Q: What is the target, and where does the binder sit?

A: It is a DUF4440 domain-containing protein from Actinomycetes. A 72-residue minibinder lies against a site built from helices, strands and loops, where hydrophobic and basic side chains mix. All structures here are predicted, and every verdict on binding is computed from them rather than measured.

Q: Here is the target: MGDQEQVSTDQRDERGVRQALSRIADAWAAGDADGYARQFSQDADYTAFDGTRMAGRQAIADGHRALFRGIMKGSRMTMEQPSIRFVTDDVAVVCALGGIVMRWQGDRTRPSAKRRSSVTFVFLREGDDWLATAFQNTRYRPFANTLPGKLATLSSRDG

And the starting binder, our first baseline: PNKFAANGKMTPEDRAKSRTIDTLEAKISKLMRKMAKIRARGGKSKDDKRKLRKYKRIIDGYDDILEDLIEI

Folding the sequences together gives this model.
């Protein structure tokens, strides 16, 4: 009996984190800066793809409002095969590949190469909800695909 | 720590960056309207397909510039 209750709690927790990811993507697609920021904790740390940091929910909302009214209007956030790991009952780490599809890129399901990102979220349980307390966005530029990386591979094969 | 972060004012550099983003967005939107007109009239002739490919290439060029300007 207790094992089934623990399994049901674990399934509920994973569903809760996946729902939080969906709410983030939906708020982005809706262009809702306040709704997007509400998926982050009051004191969340948000690091954008270029390394700039938005500290706290209000900074996240303010940092996205003009983007959603302008250049990011009609864009969509994508995530591929998110991995969810519960570090504690109240802390989850999510890693994923994804990125943004711009409105002029049609019905793509994956971002173009220049907009691919590797992302990490840290979620905290707050009551029945999960809110992101840390977010790191790194543009996906694997060294093997750079000129130095390609040269290193060729040197290894030719040697 | 930066105790001046609450200023909120845009610098001249921020304003110039914003104008560049707006200009590029407007150029992309104009090309998207041209493409929509071609598609509305069928868009399947060899000439129409050539124009659509050309406009997509120009949009991609503007989009490359935008990638460097967007802070998110």
């Amino acid at each position: 009996m207790g094992d089934q209750e623990q399994v049901s709690t674990d399934q509920r927790d994973e569903r809760g984190v996946r729902q939080a990811l969906s709410r983030i993507a939906d708020a982005w697609a809706a262009g809702d800066a306040d709704g997007y920021a509400r998926q982050f904790s009051q004191d969340a740390d948000y690091t954008a793809f270029d390394g700039t940091r938005m500290a706290g929910r209000q900074a996240i909302a303010d940092g996205h409002r003009a983007l959603f009214r302008g250049i990011m209007k009609g864009s969509r956030m994508t995530m591929e095969q998110p991995s969810i790991r519960f570090v504690t009952d109240d802390v989850a780490v999510v890693c994923a590949l994804g990125g943004i599809v711009m409105r002029w890129q049609g019905d793509r399901t994956r971002p173009s190469a220049k907009r691919r990102s590797s992302v990490t979220f840290v979620f905290l349980r707050e009551g029945d909800d999960w809110l992101a307390t840390a977010f790191q966005n790194t543009r996906y530029r694997p060294f093997a695909n750079t000129l130095p990386g390609k040269l290193a591979t060729l040197s290894s094969r030719d040697g | 720590p930066n105790k001046f972060a609450a200023n909120g004012k845009m610098t001249p550099e921020d304003r110039a960056k914003s104008r560049t983003i707006d200009t590029l967005e407007a150029k992309i939107s104009k090309l998207m309207r041209k493409m929509a007109k071609i598609r509305a009239r069928g868009g399947k002739s060899k000439d129409d397909k050539r124009k659509l490919r050309k406009y997509k290439r120009i949009i991609d060029g503007y989009d490359d510039i935008l990638e460097d300007l967007i802070e998110i």

In binder helix 2, Glu67 rests on target Lys114 and forms salt bridges with Arg139 and Arg141. Is E67V predicted to raise binding?

A: It is, by a wide margin, and this mutant becomes the baseline. Val67 lies against target Lys114 and Arg115, and its backbone hydrogen-bonds to Arg139. Binder Asp64 and Ile72 gain contacts too. A compact nonpolar group probably suits the hydrocarbon stems of those basic side chains.

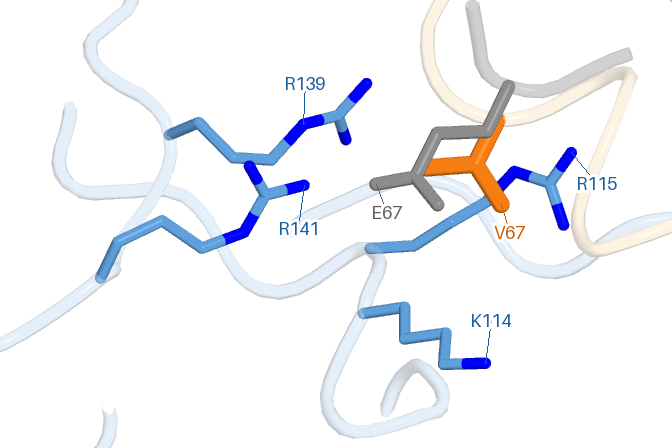
E67V, with the old side chain gray, the new one orange, and target Lys114, Arg115, Arg139 and Arg141 blue. The close-ups each come from a single predicted structure, whose polar contacts are dashed; the description keeps to bonds found in a majority of the models.

Q: The binder's terminal Ile72 touches target Trp28, Met72 and Ile100, with backbone hydrogen bonds to Phe49 and Asn137. How does I72V rank against the baseline?

A: They are predicted to be equivalent, so Ile72 stays. Valine loses target Ile100 but keeps the rest, suggesting that contact matters little.

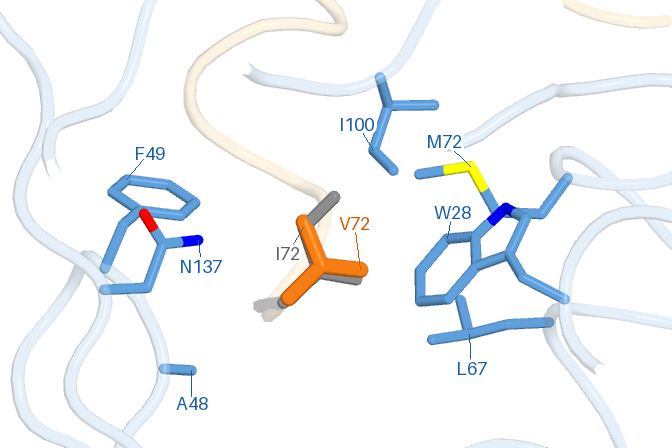
I72V among target Trp28, Phe49, Met72, Ile100 and Asn137.

Q: Ile21, in binder helix 1, leans on target Ile71. Might the I21M mutant bind more poorly?

A: No, similar binding is expected, and the baseline stands. Methionine meets target Leu67 instead, apparently trading one hydrophobic contact for another.

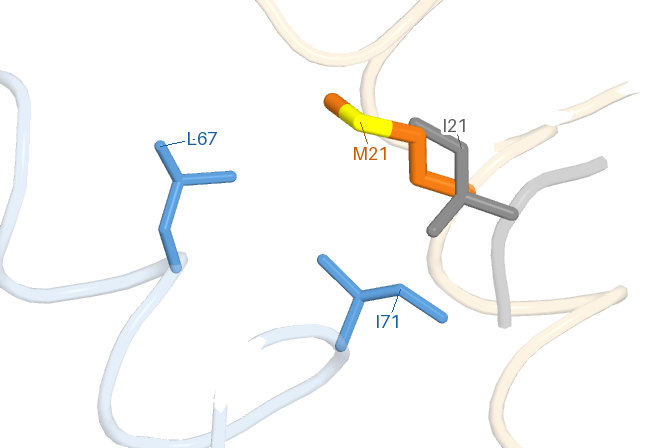
I21M beside target Leu67 and Ile71.

Q: Lys3, in the binder's opening loop, has no settled contact with the target. Is K3L likely to reinforce the interaction?

A: No, the prediction leaves it as is, and the swap is set aside. Leucine finds no lasting partner either.

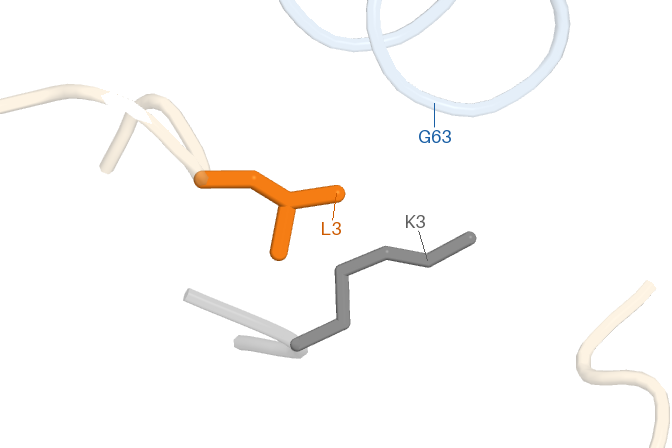
K3L near target Gly63, with the old binder laid onto the new pose.

Q: Asp63, in binder helix 2, touches and hydrogen-bonds to target Trp104 and pairs with Arg115. Does D63W raise predicted binding?

A: It doesn't; it lowers it sharply, so Asp63 stays. The mutant cannot be placed reliably on the target. Losing the polar bonds while adding bulk is a plausible cause.

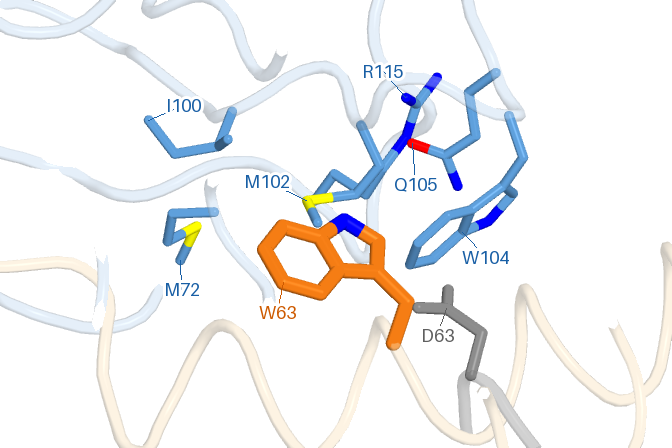
D63W with target Met102, Trp104, Gln105 and Arg115.

Q: Back at the binder's unpartnered Lys3, rank K3Y against the baseline.

A: The mutant is predicted to bind more strongly and becomes the baseline. Tyr3 lies across target Ala66, Leu67, Gly70 and Ile71 and hydrogen-bonds to the Ile71 backbone, which may anchor the loop. Meanwhile binder Ile70 leaves target Met72, and binder Glu71 leaves target Asp50, possibly easing charge repulsion.

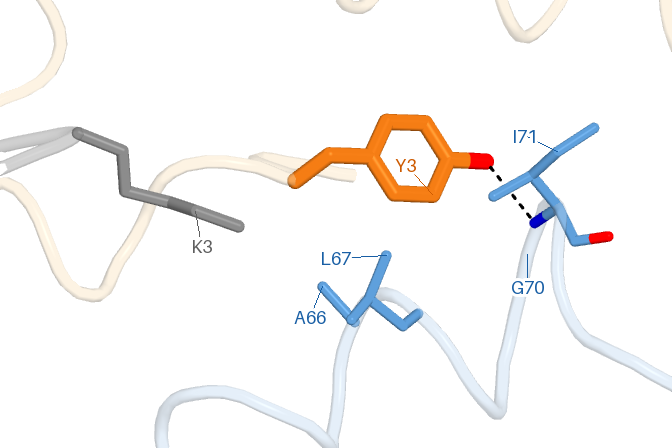
K3Y with target Ala66, Leu67, Gly70 and Ile71, the old binder overlaid on the new pose.

Q: Binder Ile21 still rests on target Ile71. Might I21Y weaken binding?

A: Yes, poorer binding is expected, and the swap is dropped. Tyr21 also touches target Ile71, but the binder shifts. Its Asp60 and Asp68 gain polar contacts, while its Tyr3 loses target Ala66, Gly70 and the hydrogen bond to Ile71. The ring may be too bulky for the original fit.

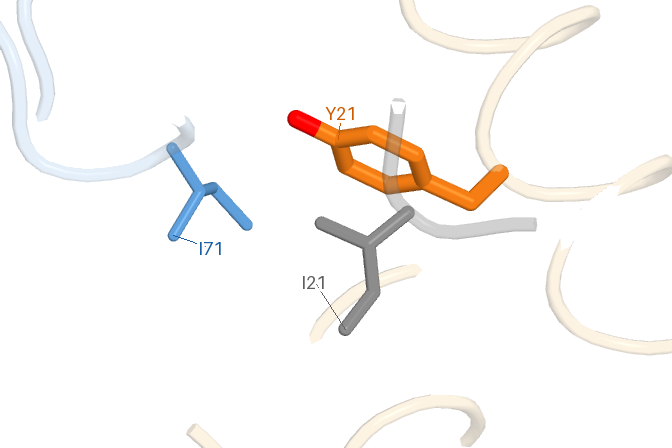
I21Y beside target Ile71.

Q: Binder Asp63 now hydrogen-bonds to target Gln105 as well as Trp104, and still pairs with Arg115. Is D63M likely to reinforce the interaction?

A: No, it is predicted to undermine it badly, and the baseline holds. No trustworthy bound arrangement emerges. Flexible methionine fails as tryptophan does, which points to loss of the carboxylate more than to ring bulk.

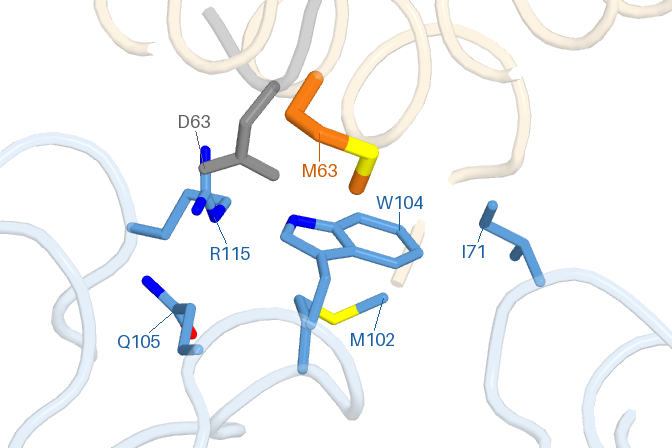
D63M with target Trp104, Gln105 and Arg115.

Q: With Asp63 making those same contacts and Tyr3 in the binder, does D63W raise predicted binding?

A: No, it again falls steeply, with no reliable placement, so Asp63 remains. The tyrosine apparently cannot compensate.

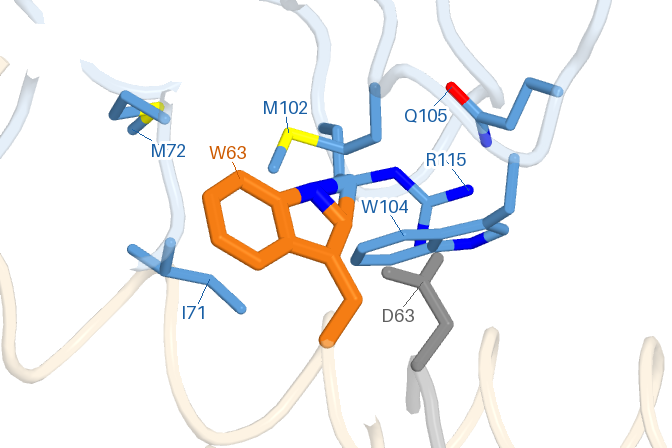
D63W with target Ile71, Trp104, Gln105 and Arg115.

Q: Binder Val67 sits against target Lys114 and Arg115. Which should bind more strongly, V67Q or the baseline?

A: The prediction favors the baseline, which is kept. Gln67 touches the same target residues, so contacts alone don't explain it. Since glutamate also trails valine, this spot seems to prefer a small nonpolar side chain to a longer polar one.

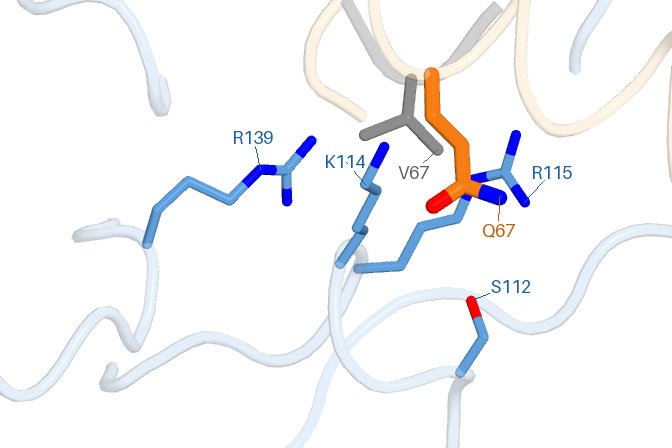
V67Q with target Ser112, Lys114, Arg115 and Arg139.

Q: Pro1, at the binder's tip, touches target Ala66. Might P1L bind more poorly?

A: No, computed binding is similar, and Pro1 stays. Leucine reaches target Arg69 instead, and binder Glu71 returns beside the like-charged target Asp50, with no evident net effect.

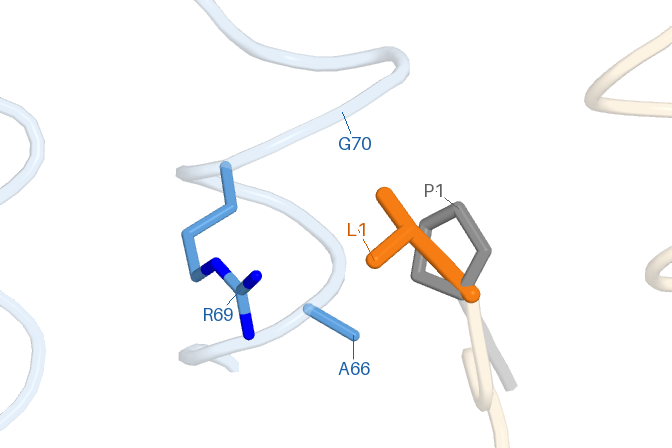
P1L near target Ala66, Arg69 and Gly70.

Q: Is I21L, where binder Ile21 meets target Ile71, likely to strengthen the interaction?

A: No, it is modelled as about the same, so Ile21 stays. Leucine only grazes target Ile71, while binder Ala6 picks up target Asp62. The position seems to tolerate nonaromatic hydrophobic residues of similar size.

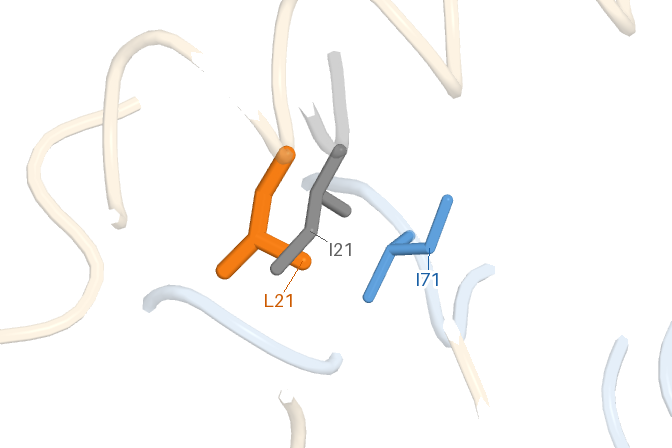
I21L beside target Ile71.

Q: In this baseline, binder Ile72 just brushes target Phe49 and Asp50. Say whether I72F raises binding.

A: It doesn't; predicted binding is flat, and the swap is not kept. The Phe72 backbone hydrogen-bonds to target Asn137, which requires no particular side chain and fits the neutral result with valine.

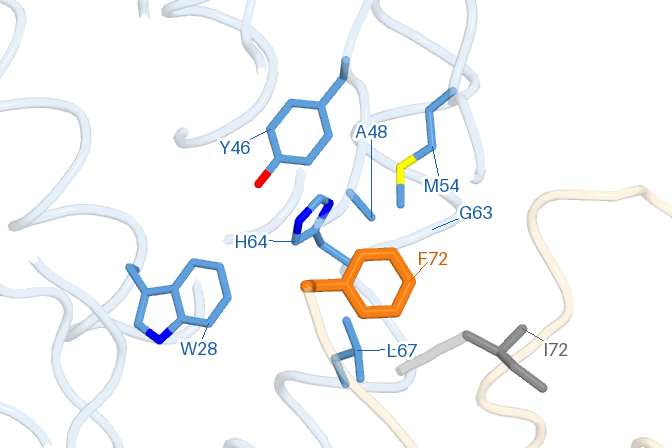
I72F with target Trp28, Tyr46, Ala48 and Leu67, the old binder overlaid on the new pose.

Q: Asn2, in the binder's opening loop, makes only glancing contact with target Ala66. How does N2M rank?

A: Level with the baseline in the prediction, so Asn2 stays. Methionine hardly reaches Ala66 either. Binder Ile70 regains target Met72 and binder Glu71 nears target Asp50, changes that may be minor or cancel out.

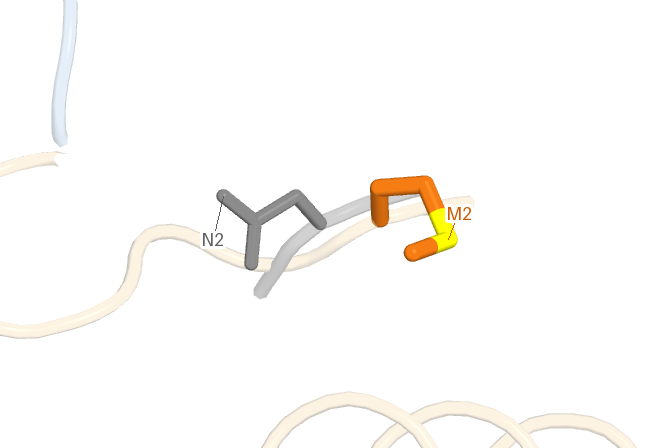
N2M, with no target residue close enough to be drawn.

Q: Glu25, in binder helix 1, touches target Ile71 and Arg103 and forms a salt bridge with the latter. Might E25D bind more poorly?

A: No, it is expected to bind better, and it becomes the baseline. Asp25 keeps the Ile71 contact and the salt bridge and adds a backbone hydrogen bond to target Arg103, although binder Asp63 loses its hydrogen bond to target Trp104. The shorter acid may let the helix settle closer to the arginine.

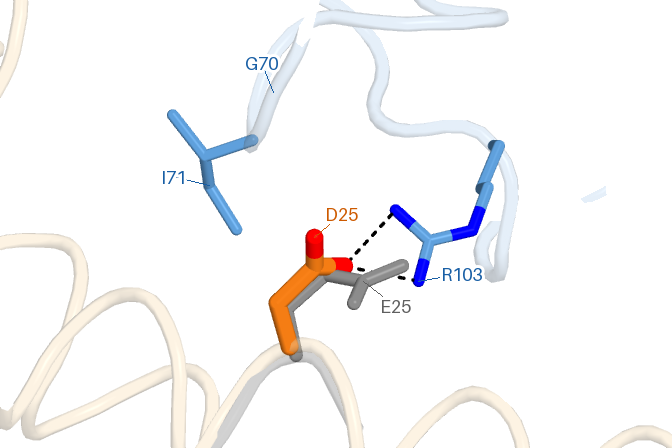
E25D with target Gly70, Ile71 and Arg103.

Q: Asp64, in binder helix 2, lies against target Lys114 in a salt bridge. Is D64Q likely to reinforce the interaction?

A: No, little change is predicted, and Asp64 stays. Glutamine scarcely meets Lys114, so that salt bridge appears dispensable.

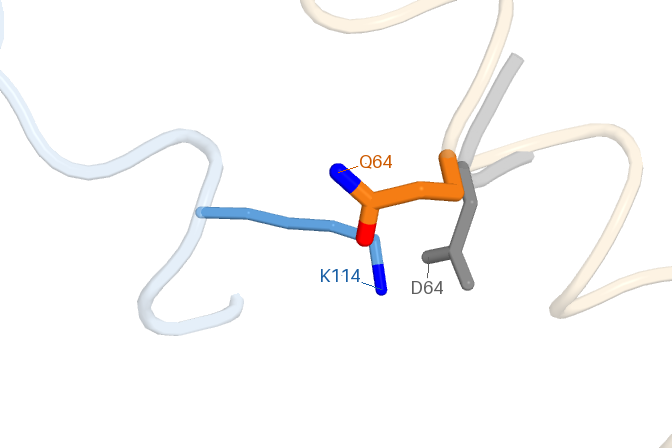
D64Q beside target Lys114.

Q: Binder Tyr3 covers target Ala66, Leu67, Gly70 and Ile71 and hydrogen-bonds to the Ile71 backbone. Does Y3L raise binding?

A: It doesn't; computed binding is flat, and Tyr3 is retained. Leucine holds no stable contact, binder Asp68 gains a salt bridge with target Arg141, and binder Glu71 leaves target Phe49. The new bridge might compensate, but the contacts don't clearly explain why tyrosine helps earlier yet is replaceable here.

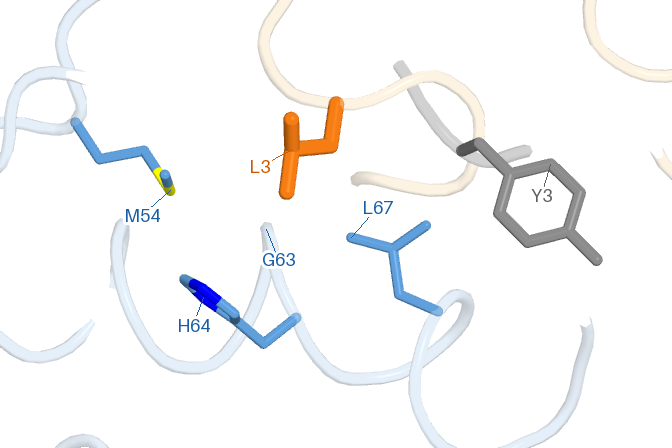
Y3L with target Met54, Gly63, His64 and Leu67, the old binder overlaid on the new pose.

Q: Which design comes out best overall?

A: The one carrying E67V, K3Y and E25D, which has a confidently modelled interface and is predicted to bind far better than the start: PNYFAANGKMTPEDRAKSRTIDTLDAKISKLMRKMAKIRARGGKSKDDKRKLRKYKRIIDGYDDILVDLIEI

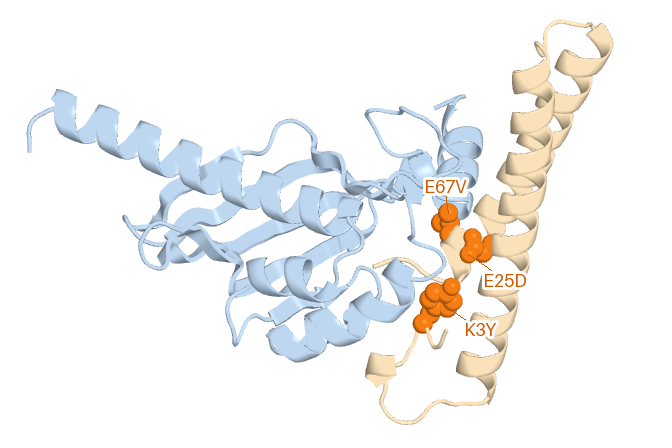
The whole final complex, with the target pale blue, the binder pale orange and side chains that differ from the start as orange spheres.

Q: So what does this target want from a binder?

A: The predictions favor hydrophobic packing flanked by short acids. Binder Ile28, Met32, Ile59 and Leu66 gather around target Trp104, though no swap tests them. Aspartate is favored at binder position 63, facing target Arg115 and Gln105, and at 25, facing target Arg103. Charge pairing is not always best, however: binder position 67 does better with valine against target Lys114 and Arg115, and the charge at 64 seems optional.

Near target Ile71, the predictions favor a medium-sized hydrophobic residue at binder position 21 and tyrosine at 3, although the tyrosine's benefit depends on context. Binder positions 1, 2 and 72 tolerate the swaps tried. The things to avoid are tyrosine at 21, glutamate or glutamine at 67 and, above all, a large hydrophobic residue in place of Asp63.